A minibinder against a bacterial oligopeptide transport ATP-binding protein

The site on this bacterial oligopeptide transport ATP-binding protein poses a mixed chemical problem. Aliphatic and aromatic side chains lie among acids, amides and exposed backbone groups, spread over helices and loops. A binder has to cover the greasy parts without stranding the polar ones away from both water and a hydrogen-bonding partner. All structures and outcomes here are computed, and none has been checked by experiment.

Target sequence: MLVEVKSLSKSYPLSDSHFWFKKHRRVIDQVSFSIMEGECLGLVGESGSGKSTLGRLLLGIESPDSGTVRLAGKPVRAAQTRRNTLSAVFQDYTSSINPNMTVWQAITEPLQAQRLLAPPQINQRVSEVMQRVGLAEKLRVRYPHELSGGQIQRLCIARAIATQPRFIVLDEAISSLDIPSQVQILELLLELKKELKITYFFITHDIQAAAYLCDRVLFFYQGQVVEQALVDELHAVRHDYARKLLASVMTF

Starting binder, 66 residues: DKKRDEEFDELYSRFEERLKNALEKGHFWRFKALANFFLDILEEKNFPEKYIEKFLKKIKELLEKN

Predicted starting complex, target first:
Amino acid sequence: MLVEVKSLSKSYPLSDSHFWFKKHRRVIDQVSFSIMEGECLGLVGESGSGKSTLGRLLLGIESPDSGTVRLAGKPVRAAQTRRNTLSAVFQDYTSSINPNMTVWQAITEPLQAQRLLAPPQINQRVSEVMQRVGLAEKLRVRYPHELSGGQIQRLCIARAIATQPRFIVLDEAISSLDIPSQVQILELLLELKKELKITYFFITHDIQAAAYLCDRVLFFYQGQVVEQALVDELHAVRHDYARKLLASVMTF
Amino acid sequence: DKKRDEEFDELYSRFEERLKNALEKGHFWRFKALANFFLDILEEKNFPEKYIEKFLKKIKELLEKN
Repeated sequence: MLVEVKSLSKSYPLSDSHFWFKKHRRVIDQVSFSIMEGECLGLVGESGSGKSTLGRLLLGIESPDSGTVRLAGKPVRAAQTRRNTLSAVFQDYTSSINPNMTVWQAITEPLQAQRLLAPPQINQRVSEVMQRVGLAEKLRVRYPHELSGGQIQRLCIARAIATQPRFIVLDEAISSLDIPSQVQILELLLELKKELKITYFFITHDIQAAAYLCDRVLFFYQGQVVEQALVDELHAVRHDYARKLLASVMTF
Repeated sequence: DKKRDEEFDELYSRFEERLKNALEKGHFWRFKALANFFLDILEEKNFPEKYIEKFLKKIKELLEKN
């Protein structure tokens, strides 16, 4: 077990203009699950269901109202736990990549911030990482606006794996790409998981993408995990929401 | 038609290895997902319906070999 989530809850104040008091909306409601090392666990749900909040809680970016998140047996919000162990890839790359940085600069930034490697080792690490994600060496000097959507996503992945994390949260990481590019990125993620033994938490609204990449899927509805299933056993799901999502997939 | 046939064949050749690999490893849901991705591409590129039928025939052949 690499990641353990116990009775996790999170609420936010509503921004609506009710007259005398703030109301809270519970976004995560008593969620519990675990992720095994080397596993890809999918979280499937609709936009606005709280999926991204759960991702941020697992990354330790936000604190829960109650419950715990542990990574490798330690609280995820402990600074040492986060420093060398986890990364994220988001749908909007501007949350992680400075548009004024070249490809080389974007990949080296987390390495320099951690102070884990000397400059020659950093350069070697960047070359290795670029090769693994299929970014040509000549792209080192390019800026994000000079890249295709697929190249930008490969850059985000390169940046995320550069520090050799054990756990990566993938938050709608392919949703902005055209379908051929989505398949290429899903294949890349499968290869990286095998070669680098990375554990993934894959957040998506697309059950096909989850079925392609993941070993196991959580169906997330209204702040709760309503069912979980092995990908090979998706035909046996019982919850109405899970069945609805699977009904849209063509049967062969 | 000749141009569309070449486009289809080129696209399918990139998917065929992945489809075969998924079946060989018993990853049936990955096989289904990949097949549906290919159908979505045909729709996105406005391929005539005969290419959908051509693809489904190729899928049937792959399943019969496994």

Below, residues numbered up to 66 belong to the binder, and all higher numbers to the target. The binder has three helices, and the second makes most of the starting contacts. Its Trp29, Arg30, Ala33, Asn36 and Phe37 run along the target, with Phe37 set among Ile179, Val183, Leu186, Gln208, Ala209 and Tyr212. Each step applies one or more substitutions to the best design so far, called the reference, and is judged against it.

Step 1 makes N36F in helix 2, and the variant is predicted to bind worse. Asn36 hydrogen-bonds to the target's Gln208 and to the backbone of Met250. With phenylalanine there, the binder cannot be placed reliably. The ring is bulkier and can make neither bond, so it probably suits this polar spot poorly. The starting design remains the reference.

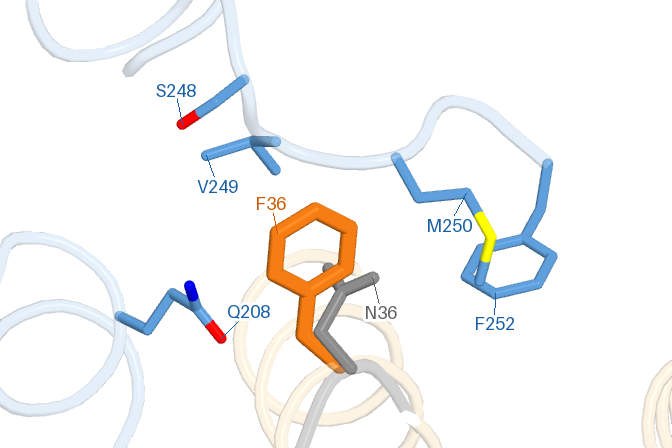
N36F near Gln208, Val249 and Met250, with the old side chain in gray, the new one in orange and target residues in blue. Throughout, dashed lines are the polar contacts of just the one model drawn; the discussion ignores those that don't recur across predictions.

Step 2 tries N36Q, with essentially no change in predicted binding. Gln36 still rests against Gln208 and keeps the hydrogen bond to the Met250 backbone, though the bond to Gln208 goes. Taken with step 1, this suggests that an amide able to reach the backbone matters more than its exact length. The reference keeps Asn36.

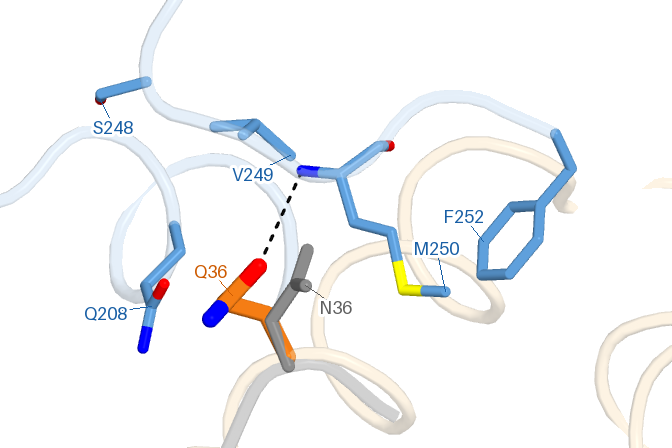
N36Q with the target's Gln208, Val249 and Met250.

In step 3, R30W is expected to give a far weaker binder. Arg30, in helix 2, lies along the target's Tyr212 and donates a hydrogen bond to its backbone. The tryptophan variant has no dependable placement. A rigid indole probably cannot copy the way a flexible arginine both covers a surface and reaches a carbonyl, and the substitution is dropped.

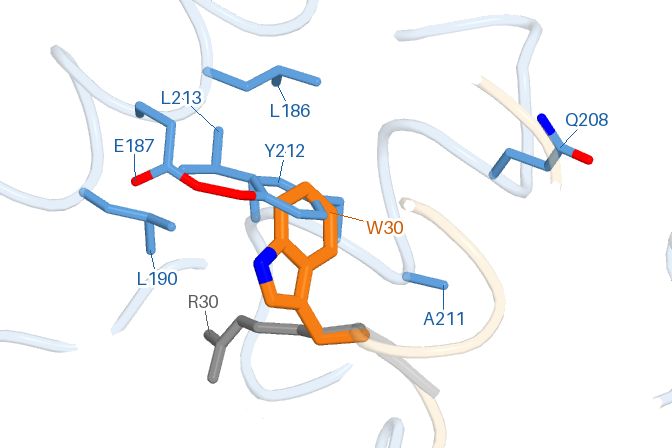
R30W, laid onto the earlier design's pose, near Leu190, Ala211 and Tyr212.

Step 4 combines N36I, F37W and I41E, all in helix 2, for a predicted loss. The arrangement of the complex becomes uncertain. Isoleucine removes the amide at 36, tryptophan enlarges the ring in the largely hydrophobic patch around Phe37, and glutamate puts a charge where Ile41 meets the target's Ile179 and Pro180. Any of these could be responsible, and none is kept.

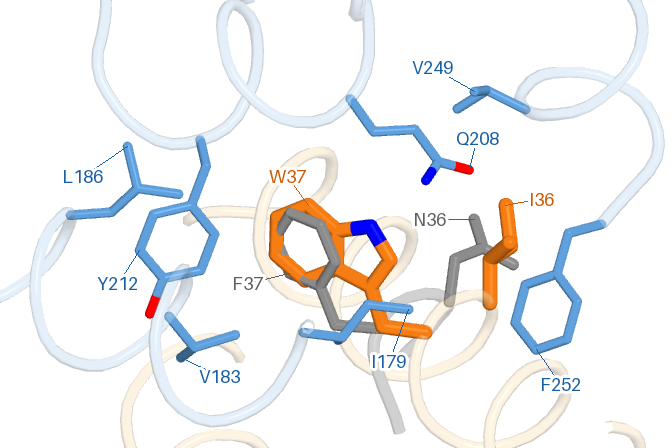
F37W and N36I among the target's Ile179, Val183, Leu186, Gln208, Tyr212 and Val249.

With R14E in step 5, the design is predicted to bind better. Neither side chain at this helix 1 position holds a lasting contact with the target. Elsewhere, Trp29 picks up His235 and Ile59 picks up Phe252, while Asn36 gives up its bond to Gln208. The charge reversal may act through the binder's fold or through longer-range electrostatics, but the contacts do not settle the cause. This variant becomes the reference.

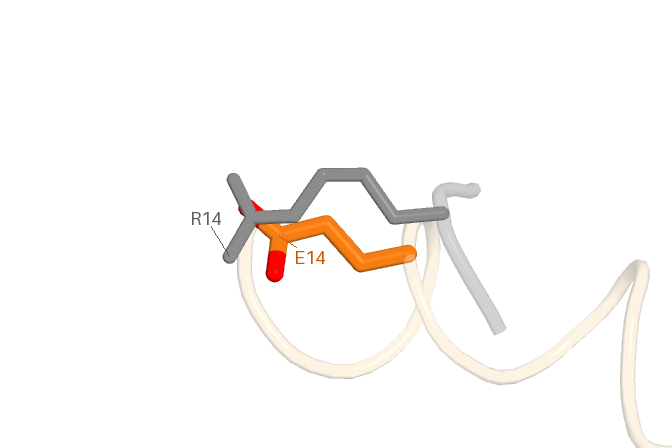
R14E, with no target residue close enough to be drawn.

Step 6 brings R30F, A33T and D40Q together in helix 2, and predicted binding is far worse. In the reference, Arg30 touches Leu190 and Tyr212 and bonds to the Tyr212 backbone, Ala33 sits against Gln208 and Tyr212, and Asp40 hydrogen-bonds to Gln208. The variant finds no trustworthy position on the target. Losing the arginine echoes step 3, though the branched threonine and the lost acid may contribute. All three are discarded.

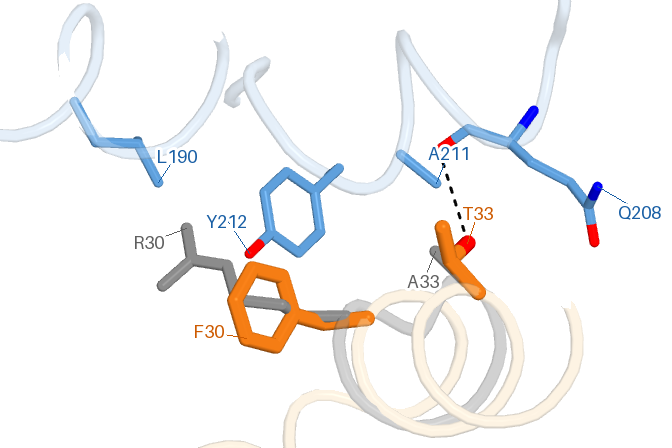
A33T and R30F beside Leu190, Gln208, Ala211 and Tyr212.

Step 7, with R30Y, L39G and I41F, yields a large predicted loss. Again the complex cannot be modelled with confidence. Besides trading Arg30 for a ring, the variant removes the leucine that touches Met250, puts a helix-weakening glycine in its place, and adds bulk beside Ile179 and Pro180. Every aromatic tried at 30 accompanies a large loss, although only tryptophan is tested alone. The reference stands.

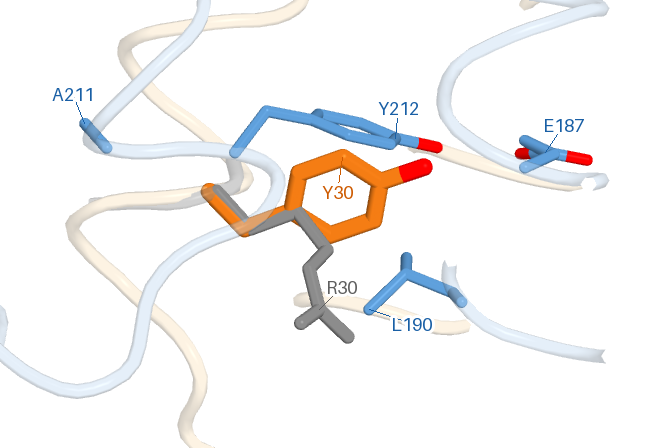
R30Y, laid onto the earlier design's pose, near Glu187, Leu190 and Tyr212.

Step 8 introduces E17P in helix 1, G26L in the loop after it and K45Q in helix 2, and the result is expected to be a stronger binder. None of the old residues has a consistent target contact, and of the new ones only Gln45 grazes the target, at Pro180. Asn36 gains a contact with Val249. These shifts explain little, particularly as proline usually strains a helix, and no single substitution can be credited. All three pass into the reference.

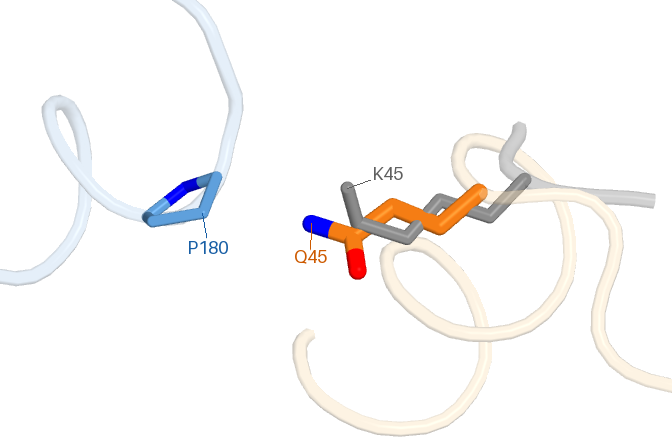
K45Q beside the target's Pro180.

A35F, in step 9, is predicted to bind far worse. Ala35 in helix 2 touches the target's Phe252, and Phe35 does too. However, the neighbouring Asn36 loses its contacts with Val249 and Met250, including the backbone hydrogen bond, and bonds to Gln208 instead. The larger ring probably pushes this end of the target chain away from the helix. Alanine stays.

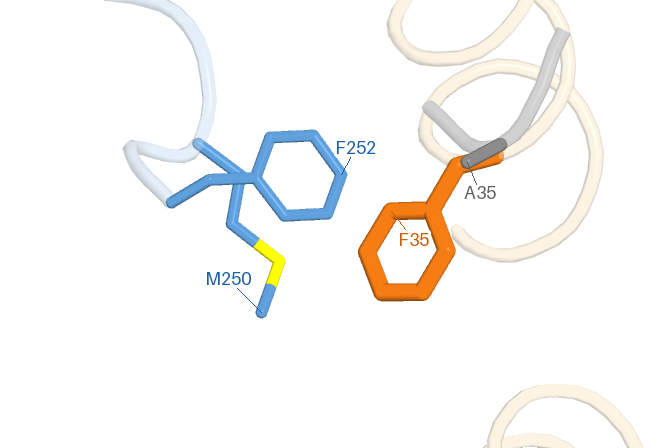
A35F with the target's Met250 and Phe252.

Step 10 makes A22Y in helix 1, a large predicted gain. Ala22 has no regular contact with the target, whereas Tyr22 lies against Tyr212 and hydrogen-bonds to both Tyr212 and Glu187. Ala33 adds a contact with Ala211, and Phe37 gains one with Tyr212 while leaving Ile179. Tyrosine seems to suit the spot because its ring spans an unused gap and its hydroxyl finds polar partners on the far side. The variant is the new reference.

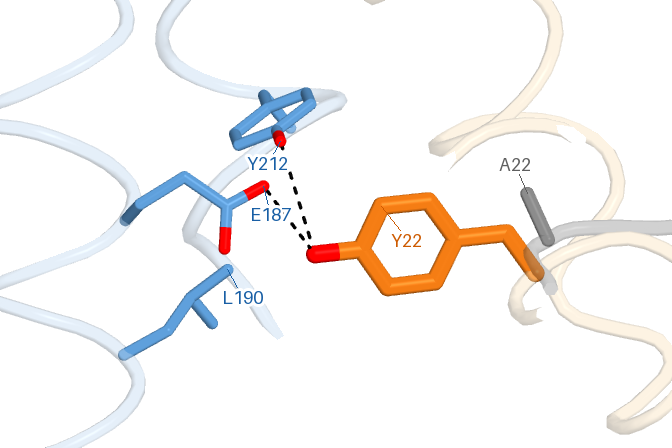
A22Y near the target's Glu187, Leu190 and Tyr212.

Step 11 combines A33V, D40M and E44M in helix 2 and is expected to give a weaker binder. Val33 keeps Gln208 and Tyr212 but loses Ala211. Met40 still touches Ile179 without the hydrogen bond that Asp40 makes to Gln208, and Met44 lacks the contact of Glu44 with Ile179. Phe15 also leaves Val183, and Trp29 shifts from Asp232 and His235 toward Ala211. The extra hydrophobic bulk brings these positions no new partners, and the set is rejected.

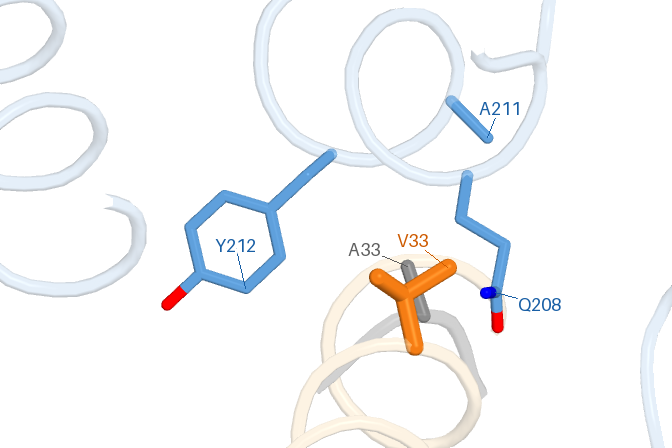
A33V beside Gln208, Ala211 and Tyr212.

In step 12, N21K leaves predicted binding about the same. Neither asparagine nor lysine engages the target from this helix 1 position, which probably explains the tolerance. Small additions elsewhere, Tyr22 against Glu187 and Phe37 against Ile179, bring no clear benefit. The reference is unchanged.

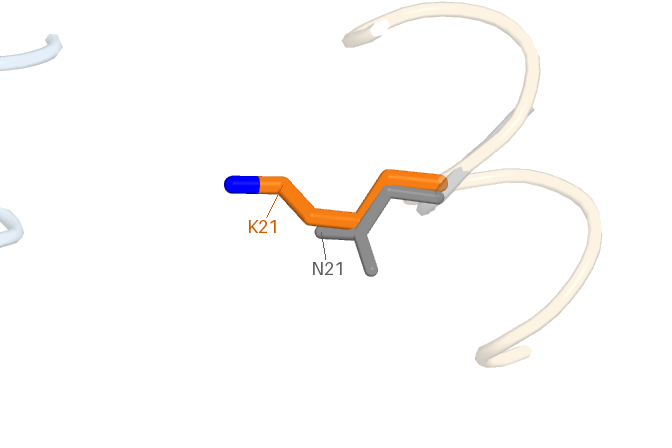
N21K, with no target residue within drawing range.

Step 13 applies A33V alone, and the variant is predicted to bind far worse. As before, valine touches Gln208 and Tyr212 but not Ala211. Nearby, Asn36 loses Gln208 and Val249, and Lys32 loses Thr251, while Phe37 regains Ile179. With the surrounding residues unchanged, the branched side chain appears to disturb the close seating of helix 2. Ala33 is retained.

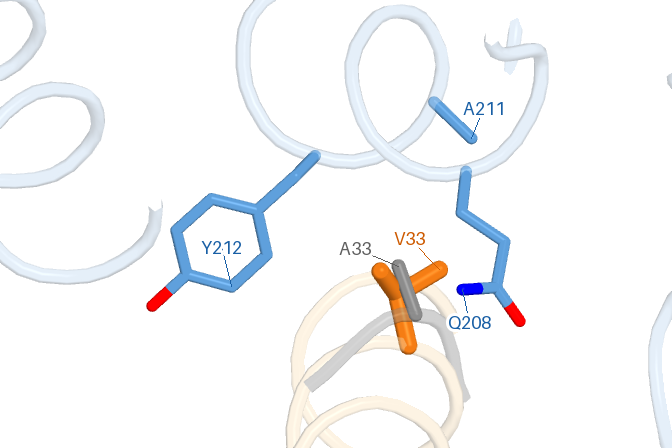
A33V against the target's Gln208, Ala211 and Tyr212.

Step 14 tests W29T, a predicted loss. Trp29, near the start of helix 2, spreads over Val231, Asp232, Leu234, His235 and Leu246. Threonine keeps only Val231 and forms a hydrogen bond to Asp232. Lys32 also lets go of Val249 and Thr251, and Ala33 of Gln208. In this setting the new bond apparently does not repay the lost coverage, so tryptophan stays.

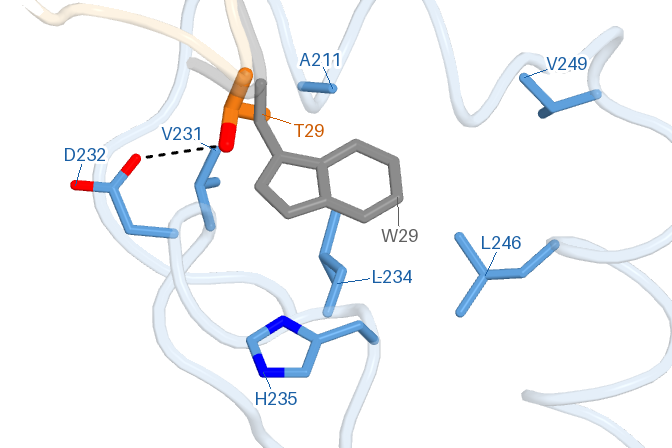
W29T among Val231, Asp232, Leu234, His235 and Leu246.

Step 15 joins R18I, W29T and A33V, and the design is expected to bind about as well as the reference. Ile18 in helix 1 touches Glu187 without the salt bridge of Arg18, while Thr29 and Val33 make the same contacts as they do singly. Leu34 gains Val183, Asn36 bonds to Gln208, and Tyr22 shifts from Tyr212 toward Glu187. Two individually costly substitutions therefore fail to add up. A smaller residue at 29 might let the helix resettle around valine, but the contacts do not establish this. The set is not adopted.

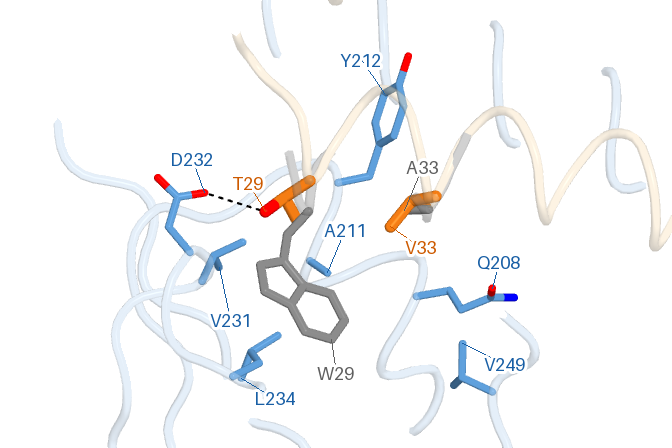
W29T and A33V with Gln208, Ala211, Tyr212, Val231 and Asp232.

For step 16, E16L, A33V and E44M together are predicted to bind worse. Position 16 in helix 1 stays clear of the target, Met44 keeps the contact with Ile179, and Val33 again misses Ala211. Arg18 loses its salt bridge, and Trp29 loses Asp232 and His235. Valine is a plausible cause, although the loss is milder than with A33V alone. None of the three is carried forward.

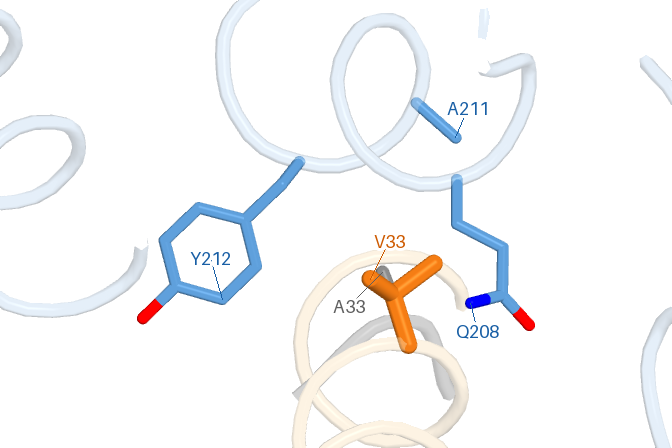
A33V near the target's Gln208, Ala211 and Tyr212.

Step 17 isolates R18I, with no appreciable predicted change. The salt bridge to Glu187 disappears, and isoleucine only brushes Glu187 and Tyr212. Tyr22 moves toward Glu187 and Leu34 gains Val183, while Lys32 and Leu39 lose Phe252. The ion pair seems to contribute little on balance, perhaps because Tyr22 also offers Glu187 a partner. The reference keeps Arg18.

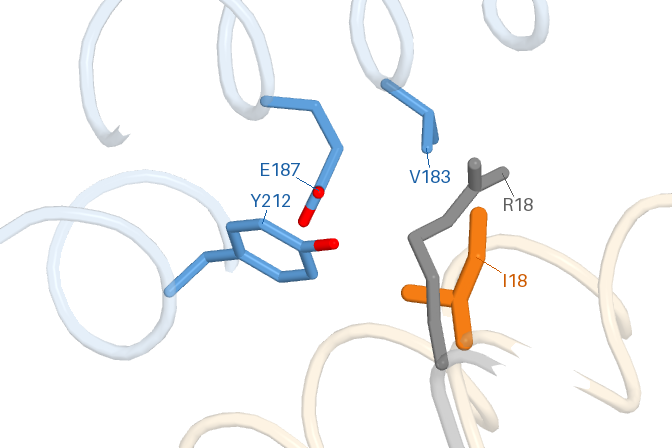
R18I beside Val183, Glu187 and Tyr212.

Step 18 makes K32M in helix 2, and predicted binding holds about level. Lys32 lies along Val249, Thr251 and Phe252, whereas methionine touches only Thr251, and Leu39 also loses Phe252. Neither the charge nor these contacts appear decisive. Lys32 remains.

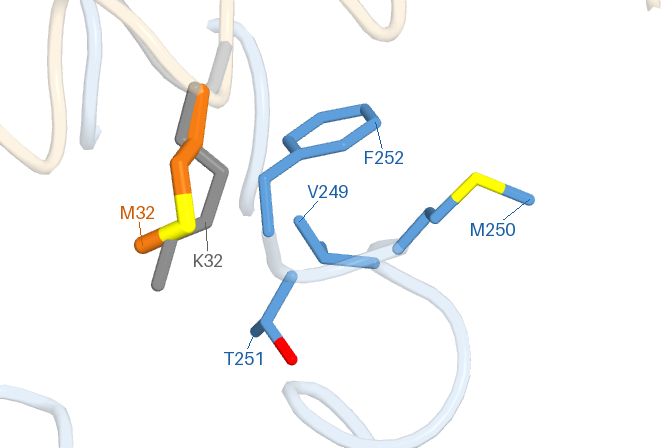
K32M with the target's Val249, Met250, Thr251 and Phe252.

The best design overall is the reference from step 10, which carries R14E, E17P, A22Y, G26L and K45Q. It is predicted to bind far better than the starting design, and its interface is modelled with confidence.

Final binder: DKKRDEEFDELYSEFEPRLKNYLEKLHFWRFKALANFFLDILEEQNFPEKYIEKFLKKIKELLEKN

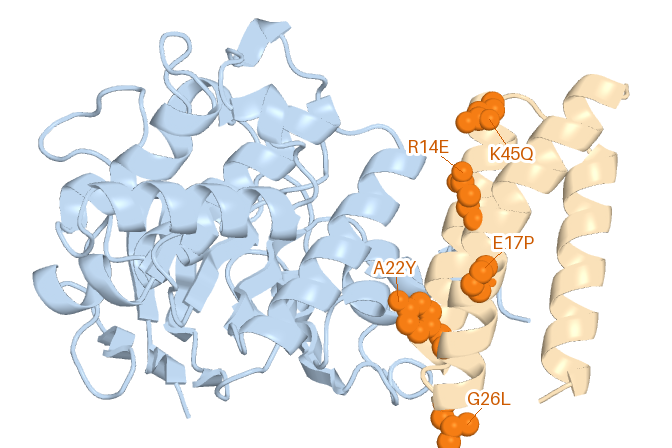
The final complex, with the target in pale blue, the binder in pale orange and side chains that differ from the start as orange spheres.

For this target, the predictions favor a closely seated second helix and good coverage of the target's Tyr212. A tyrosine at binder position 22, touching that ring and hydrogen-bonding to it and to Glu187, gives the largest predicted gain. Position 30 favors arginine, which reaches the Tyr212 backbone, and position 36 an amide that bonds to the Met250 backbone. Position 29 generally favors a broad aromatic over the patch around Leu234 and Leu246. Phe37, Asp40 and Ile41 cover the surface around Ile179, Val183 and Gln208, though none is varied alone, and Leu39, Leu56, Ile59 and Leu63 gather around Phe252.

The predictions argue against aromatics at 30 and 36 and against bulk at 33 and 35, where alanine is preferred, although one combination tolerates Val33 and Thr29 together. Positions 18, 21 and 32 accept the replacements tried. Substitutions with little or no target contact, such as R14E, can also improve predicted binding, for reasons the contacts leave open.